User: This site mixes small nonpolar residues and cysteines with charges of both signs, so a binder has to bury greasy surface without stranding charged groups. The target is a YHS domain-containing protein from the Terrabacteria group, possibly just one domain of it, and the binder is a 94-residue minibinder.

Target: MAQAKDPVCGMMVDTETAEHKSEYKGTTYYFCAPGCKRAFDRDPEAYLAEGGESHEGHEHHGHHGHGHH

Starting binder: SVDIDKLIDEYLDKKYPKRAEFYKKVFHRLFKEFKEKRGGKLSKKQQLMAETMIDDSVEAAEKENPNGVTEEDIEKLFKKRLGPMYENMIRMPN

A model of the two together, with the target as the first chain:
Amino acid sequence: MAQAKDPVCGMMVDTETAEHKSEYKGTTYYFCAPGCKRAFDRDPEAYLAEGGESHEGHEHHGHHGHGHH
Amino acid sequence: SVDIDKLIDEYLDKKYPKRAEFYKKVFHRLFKEFKEKRGGKLSKKQQLMAETMIDDSVEAAEKENPNGVTEEDIEKLFKKRLGPMYENMIRMPN
């Protein structure tokens, strides 16, 4: 597939023409704009925790419990 | 959760103190739509996005306009560079 979802803005990006990309923990992420790349690079985990994951294995709610500590 | 008006004021006072009042005027205007549509409360992710939008647009505007940055300079770069990110911030689920 030549498209990937920008983990910051949620827009689909053509991976073959994208001008903005980053590698994080072995995965390449693509961005529609330089601001999205900058936001991601500042704190990648903030954008990956809520469905911006490039690794598409479904993680269910089961390990969500008691994260208040 | 952080209020957008408070974030703008506190972030600019801390990071860009010399021109803080100028930048506050611009960014309060730029984030007005978010405040009107979402009530002004920011999730943690939205806070990071707003801070990044401020830094990116200020830094780009100062690089392109070394002799002085106007409100129009910032607004133009904000919309061009950050438009999709801002639209997503408005539409994001909480």

Reply: All structures here are modelled, and every verdict on binding is a prediction drawn from them, not a measurement. The starting binder has no reliable placement on the target. Each candidate mutates the running best, which is initially this starting sequence.

User: Does the Asp55Gln + Asn88Leu candidate bind more tightly than the running best?

Reply: No; predicted binding is weaker. It removes a negative charge from helix 3 and makes a polar position in helix 5 greasy. Neither version docks convincingly, so contacts cannot explain the difference.

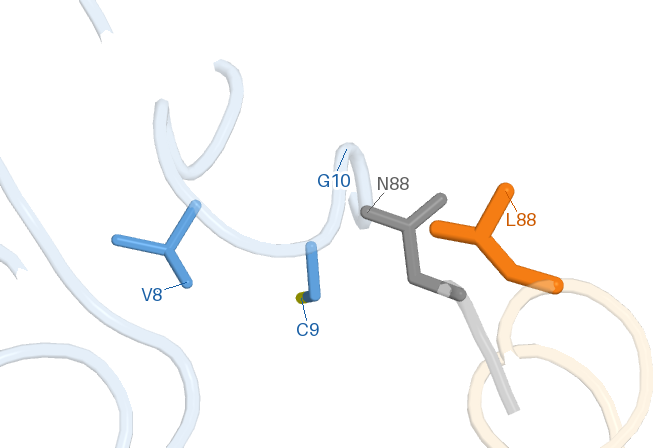
Asn88Leu near the target's Val8, Cys9 and Gly10, with the old side chain gray, the new one orange and target residues blue. Throughout, dashed lines are the polar contacts of just the one model drawn; the description keeps to bonds found in a majority of the models.

User: Is Lys44Tyr + Glu51Ser harmful or helpful to the complex?

Reply: Helpful, by prediction, and it becomes the running best. A defined pose appears, with both new residues on helix 3. Tyr44 hydrogen-bonds to the target's Asp43 and rests against Asp43 and Ala46, while Ser51 hydrogen-bonds to the target's Arg42. Tyrosine offers both a broad ring and a polar tip, which may suit that mixed edge, but the credit belongs to the pair.

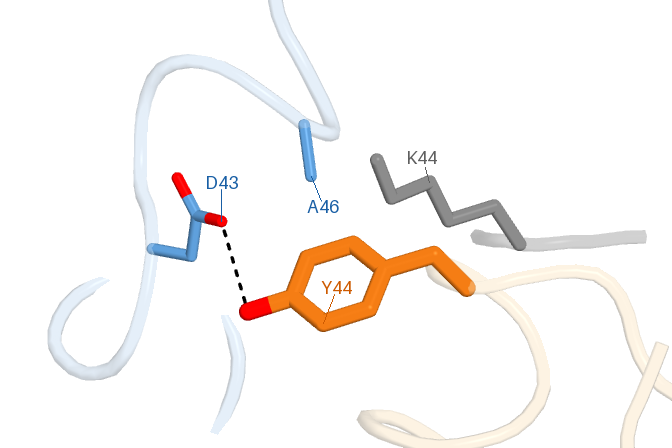
Lys44Tyr beside the target's Asp43 and Ala46.

User: Following Met49Gln + Pro84Leu + Met85Ala, how does the binder compare with the running best?

Reply: It is predicted to bind worse, and the pose becomes uncertain. In the running best, Met49 lies against the target's Tyr47. On helix 5, Pro84 meets the target's Cys9 and Met11, and Met85 covers Val8, Gly35 and Cys36. Making one methionine polar and shortening the other probably strips away nonpolar contact, though the proline change may contribute.

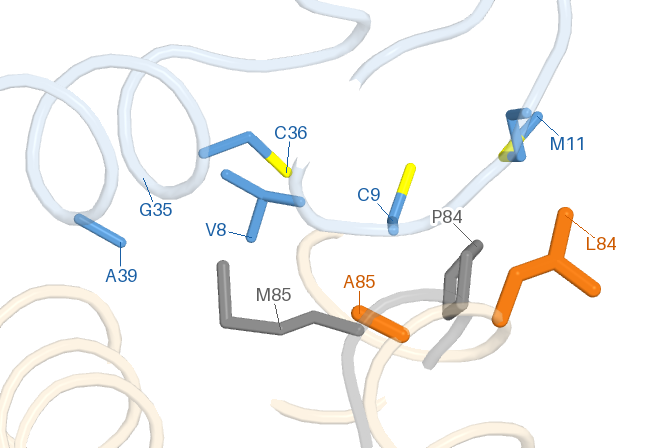
Met85Ala and Pro84Leu, laid onto the earlier pose, with the target's Val8, Cys9, Met11, Gly35 and Cys36.

User: Is Asp56Glu + Glu59Gln deleterious to binding?

Reply: Yes, it is predicted to be deleterious, with no dependable pose. On helix 3, Asp56 sits against the target's Gly35, and Glu59 forms a salt bridge with its Arg38. Glutamine keeps the shape but loses the charge, a plausible cause that this pair cannot isolate.

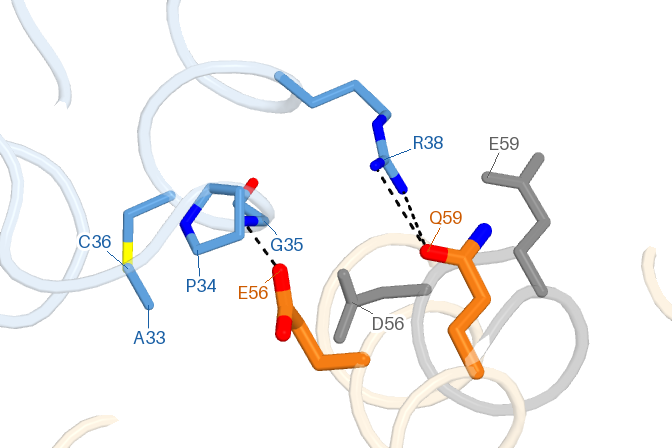
Asp56Glu and Glu59Gln near the target's Pro34, Gly35 and Arg38.

User: Does Lys45Ala + Leu48Tyr + Met85Ser impair binding?

Reply: Yes, predicted binding is badly impaired, and the docking is no longer reliable. Lys45 normally pairs with the target's Glu50, lies along Tyr47 and hydrogen-bonds to the Ala46 backbone, which an alanine side chain cannot do. Leu48, fitted against the target's Asp43 and Tyr47, becomes bulkier, and the nonpolar Met85 becomes small and polar. Any of these could matter.

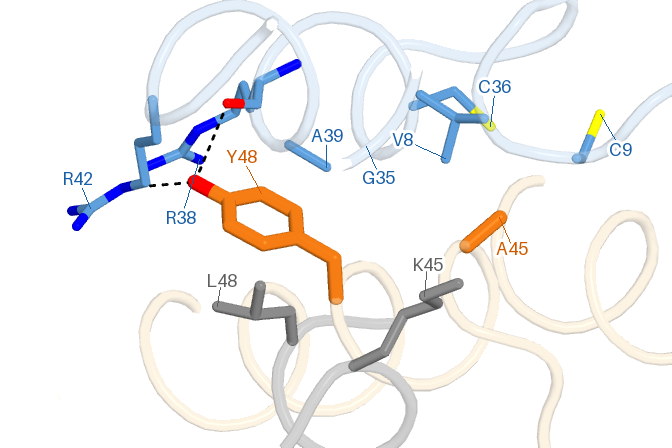
Leu48Tyr and Lys45Ala, with target residues including Arg38, Ala39 and Arg42.

User: Give me a call on Leu82Asn: keep, cut, or indifferent?

Reply: Keep; predicted binding improves greatly, making this the running best. Leu82, on helix 4, has no lasting contact with the target, and Asn82 only grazes its Gly35. The benefit seems indirect: the binder's Asp56 now lies against the target's Arg38 and forms a salt bridge with it, and Asp55 settles against Arg42. The binder does give up Ser51's hydrogen bond to Arg42 and Thr52's contact with Gly35.

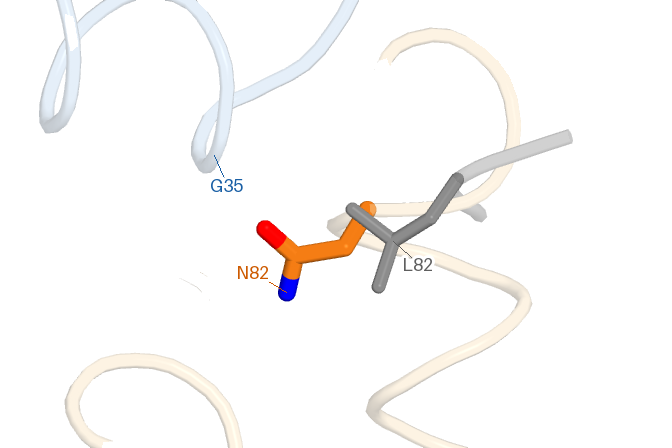
Leu82Asn beside the target's Gly35.

User: Does the Asn82Asp candidate bind more tightly than the running best?

Reply: No; predicted binding is far weaker. Asp82 gains a hydrogen bond to the target's Gly35 backbone, and the binder's Thr52 touches Gly35 again. However, Asp56 loses its hold on the target's Arg38, and the backbone bond between the binder's Arg81 and Gly35 disappears. The two side chains are nearly the same shape, so the added charge may be disturbing its neighbours.

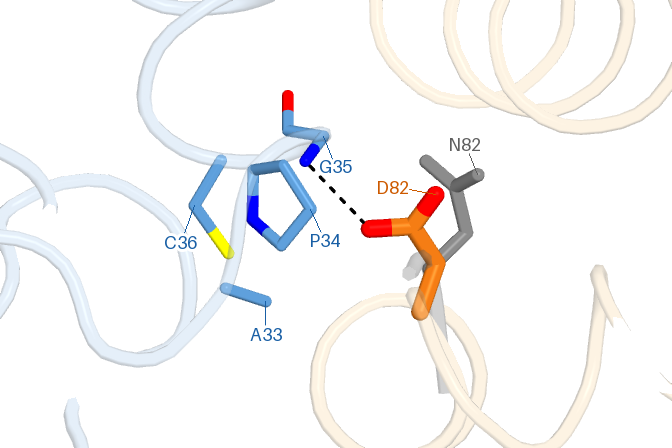
Asn82Asp with the target's Ala33, Pro34, Gly35 and Cys36.

User: Is Tyr44Lys + Arg81Tyr harmful or helpful?

Reply: Very harmful, the prediction says. Lys44 finds no steady partner in place of Tyr44's bond to the target's Asp43. Tyr81 bonds through its backbone to the target's Arg38, giving up Arg81's contacts with Pro34 and Gly35. The binder shifts, and although Asp56 pairs with the target's Arg42, the Glu59 bridge to Arg38 and the Thr52 bond to Arg42 are lost.

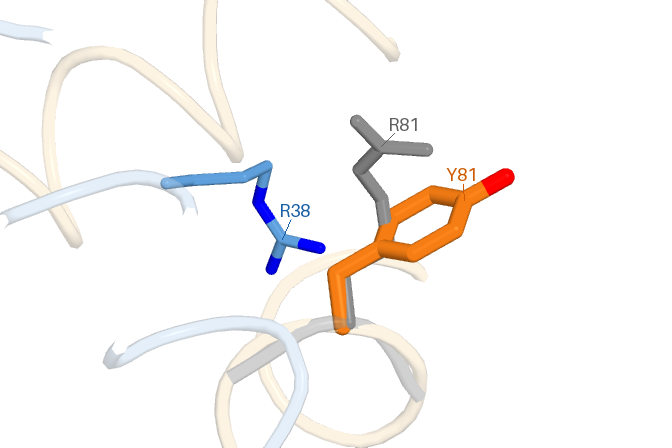
Arg81Tyr near the target's Arg38, with the old binder laid onto the new pose.

User: Following Arg81Phe + Asn82Asp, how does the binder compare?

Reply: Its predicted binding is much worse. Phe81 only brushes the target's Pro34 and Gly35, without the backbone bond, and Asp82 scarcely reaches Gly35. The binder's Pro84 leaves the target's Cys9 and Met11, and Leu48 leaves Asp43. Asn82Asp is costly by itself, so phenylalanine's share is unclear.

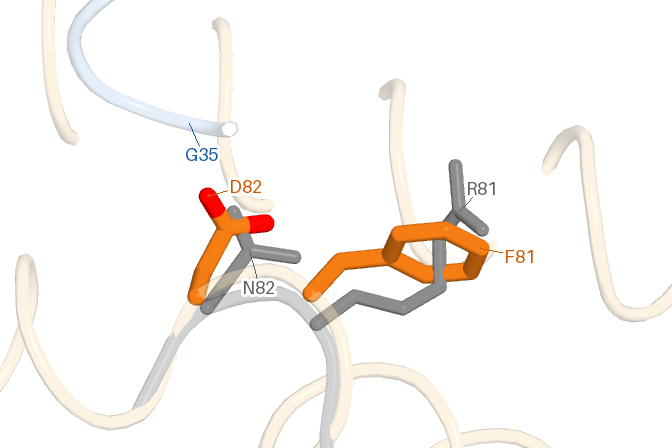
Arg81Phe and Asn82Asp near the target's Gly35, with the old binder laid onto the new pose.

User: Is Pro84Phe deleterious to binding?

Reply: Yes, strongly so in the prediction. Phe84 touches the same target residues as Pro84, namely Cys9, Met11 and Cys32, so the contacts do not explain the drop. Replacing proline changes backbone flexibility as well as bulk, which might matter in this version of the binder.

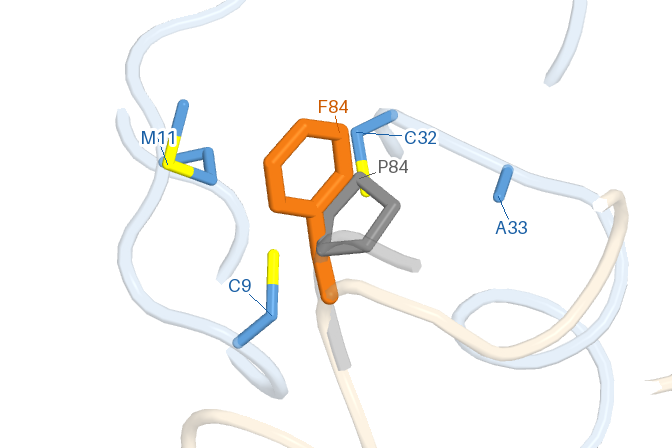
Pro84Phe with the target's Cys9, Met11, Cys32 and Ala33.

User: Does Tyr11Ile + Ser51Ala impair binding?

Reply: Yes, predicted binding is severely impaired. The binder's Tyr11, on helix 1, and Ser51 only skim the target's Arg42; Ala51 still does, while Ile11 does not. The larger losses lie elsewhere, as Glu59 parts from the target's Arg38 and Arg81 from Pro34 and Gly35. These peripheral residues may help position the ones that make the contacts.

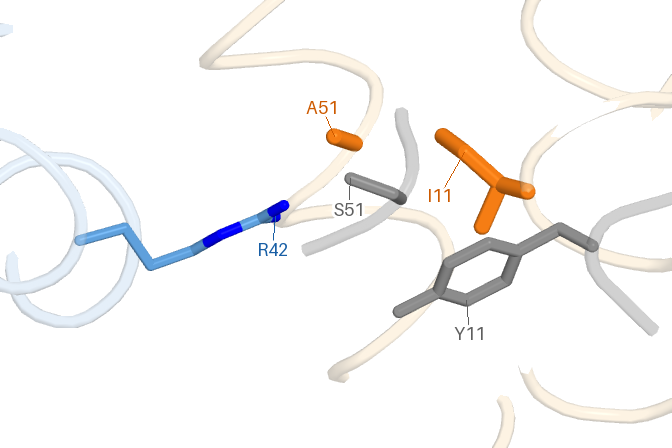
Ser51Ala and Tyr11Ile near the target's Arg42.

User: What is your call on His28Tyr + Tyr44Lys + Ser51Glu: keep, cut, or indifferent?

Reply: Cut; predicted binding worsens sharply. Position 28, on helix 2, stays clear of the target, and the other mutations restore the starting residues. Lys44 leans on the target's Glu50 instead of bonding to Asp43, and Glu51 finds no stable partner. The pose moves, pulling the binder's Lys45 off the target's Tyr47 and Leu48 off Asp43. This fits the earlier benefit of Tyr44 with Ser51.

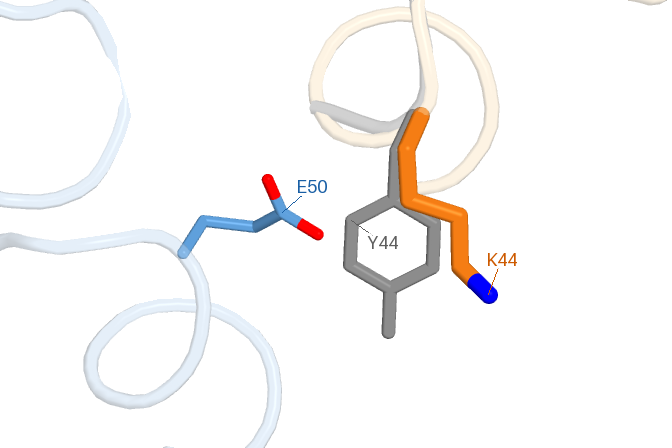
Tyr44Lys near the target's Glu50, with the old binder laid onto the new pose.

User: Does the Lys15Glu + Asn82His candidate bind more tightly than the running best?

Reply: No; it is predicted to bind far more weakly. Glu15, on helix 1, removes a positive charge near the target's Arg42 but gains no partner. His82 presses on the target's Gly35, and the binder's Arg81 loses its backbone bond there. The larger ring may displace that bond, though neither mutation is tested alone.

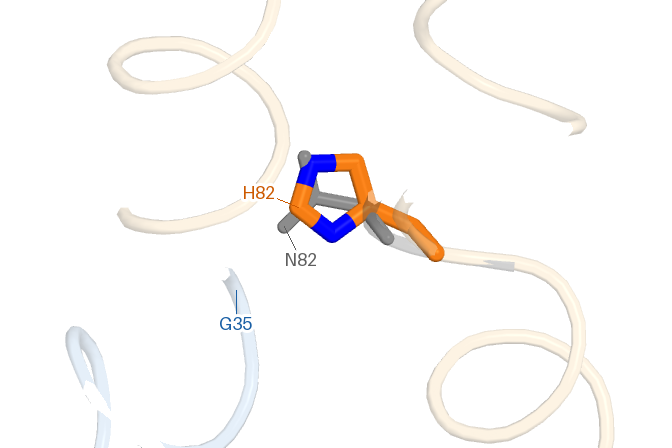
Asn82His beside the target's Gly35.

User: Is Asp56Glu + Asn67Asp + Pro84Phe harmful or helpful?

Reply: Helpful in the prediction, so it becomes the running best. The longer Glu56 keeps the salt bridge to the target's Arg38 and also reaches Gly35. Phe84 covers the target's Cys9 and Met11 but no longer Cys32, and loop position 67 stays out of contact. The binder's Met49 gains the target's Val8, although Lys15 now sits near the like charge of Arg38. Pro84Phe alone fares badly, and Asp56Glu fares poorly alongside Glu59Gln, so the gain appears to depend on the combination.

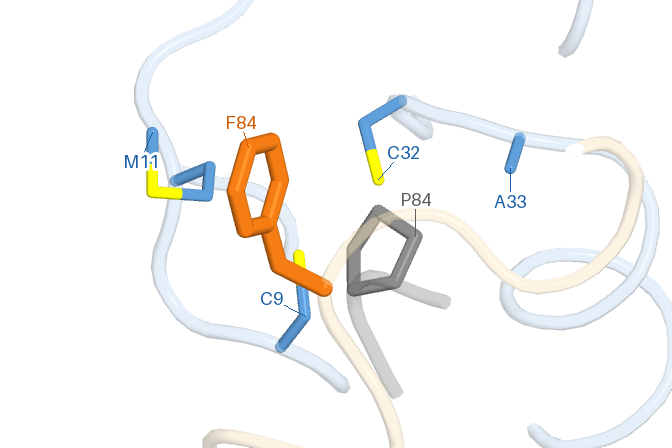
Pro84Phe with the target's Cys9, Met11, Cys32 and Ala33.

User: Following Glu56Arg + Glu59Lys + Arg81Glu, how does the binder compare?

Reply: It is predicted to bind far worse, with no trustworthy pose. Both acids that pair with the target's Arg38 turn positive, so repulsion probably replaces attraction. Arg81, which contacts the target's Pro34 and Gly35, reverses charge too and may add to the loss.

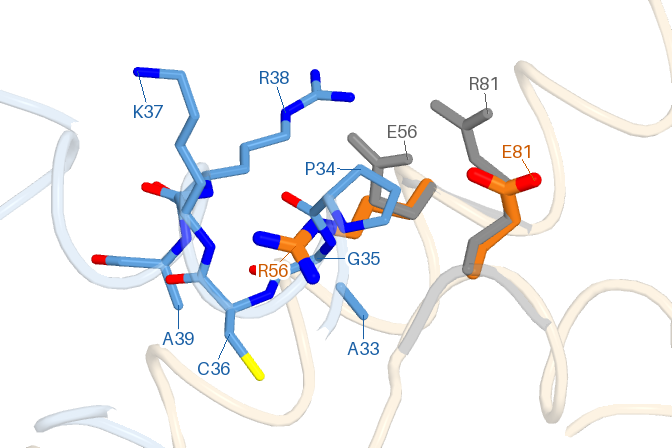
Glu56Arg and Arg81Glu, laid onto the earlier pose, with target residues including Pro34, Gly35 and Arg38.

User: Is Leu48Lys + Asp55Glu + Arg81Glu deleterious to binding?

Reply: Yes, it is predicted to be highly deleterious, despite new salt bridges. Lys48 pairs with the target's Asp43, which Leu48 simply rests against, Glu81 pairs with Arg38, and Glu55 keeps Asp55's bridge to Arg42. But the binder shifts, losing Tyr44's bond to Asp43 and position 81's hold on Pro34 and Gly35. Added charge pairs apparently do not make up for the altered fit.

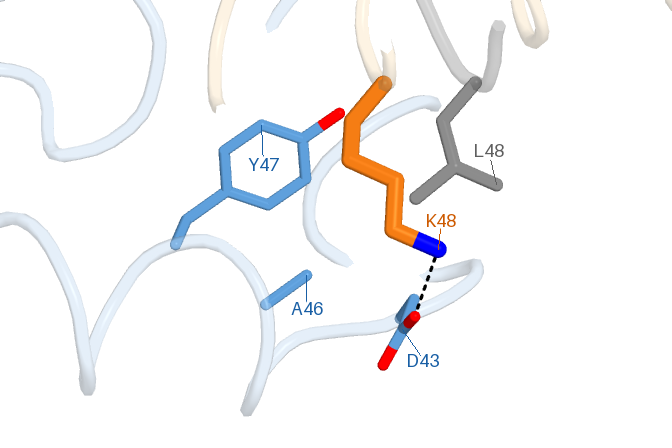
Leu48Lys with the target's Asp43, Ala46 and Tyr47.

User: Which design is best overall, and what does this target want?

Reply: The best carries Lys44Tyr + Glu51Ser + Asp56Glu + Asn67Asp + Leu82Asn + Pro84Phe. It has a confidently modelled interface and is predicted to bind far better than the start.

Its sequence: SVDIDKLIDEYLDKKYPKRAEFYKKVFHRLFKEFKEKRGGKLSYKQQLMASTMIDESVEAAEKENPDGVTEEDIEKLFKKRNGFMYENMIRMPN

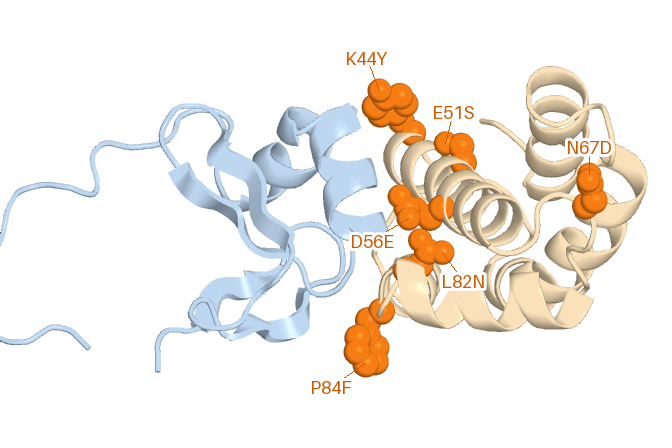
The whole final complex, with the target pale blue, the binder pale orange and side chains that differ from the start as orange spheres.

The predictions favor an acidic face on helix 3, with Glu56 and Glu59 meeting the target's Arg38, Asp55 meeting Arg42, and the small, polar Thr52 bonding to Arg42 as well. At that helix's other end, they favor Tyr44 and nonpolar Leu48 against the target's Asp43, and Lys45 along Tyr47 toward Glu50, with serine retained at 51.

The target's patch around Val8, Cys9, Met11 and Cys36 takes nonpolar cover from the binder's Met49, Phe84 and Met85, with Asn88 bonding to the Val8 backbone. Phenylalanine at 84 is favored only with its accompanying mutations. At the target's Pro34 and Gly35, the predictions prefer Arg81, with its backbone bond intact, beside a neutral Asn82.

They disfavor aspartate at 82, and combinations that remove the acids facing Arg38, shrink Met85, or replace Tyr44, Leu48 or Arg81, although those combinations leave individual blame uncertain. Above all, avoid gaining a new contact at the expense of the pose that supports the others.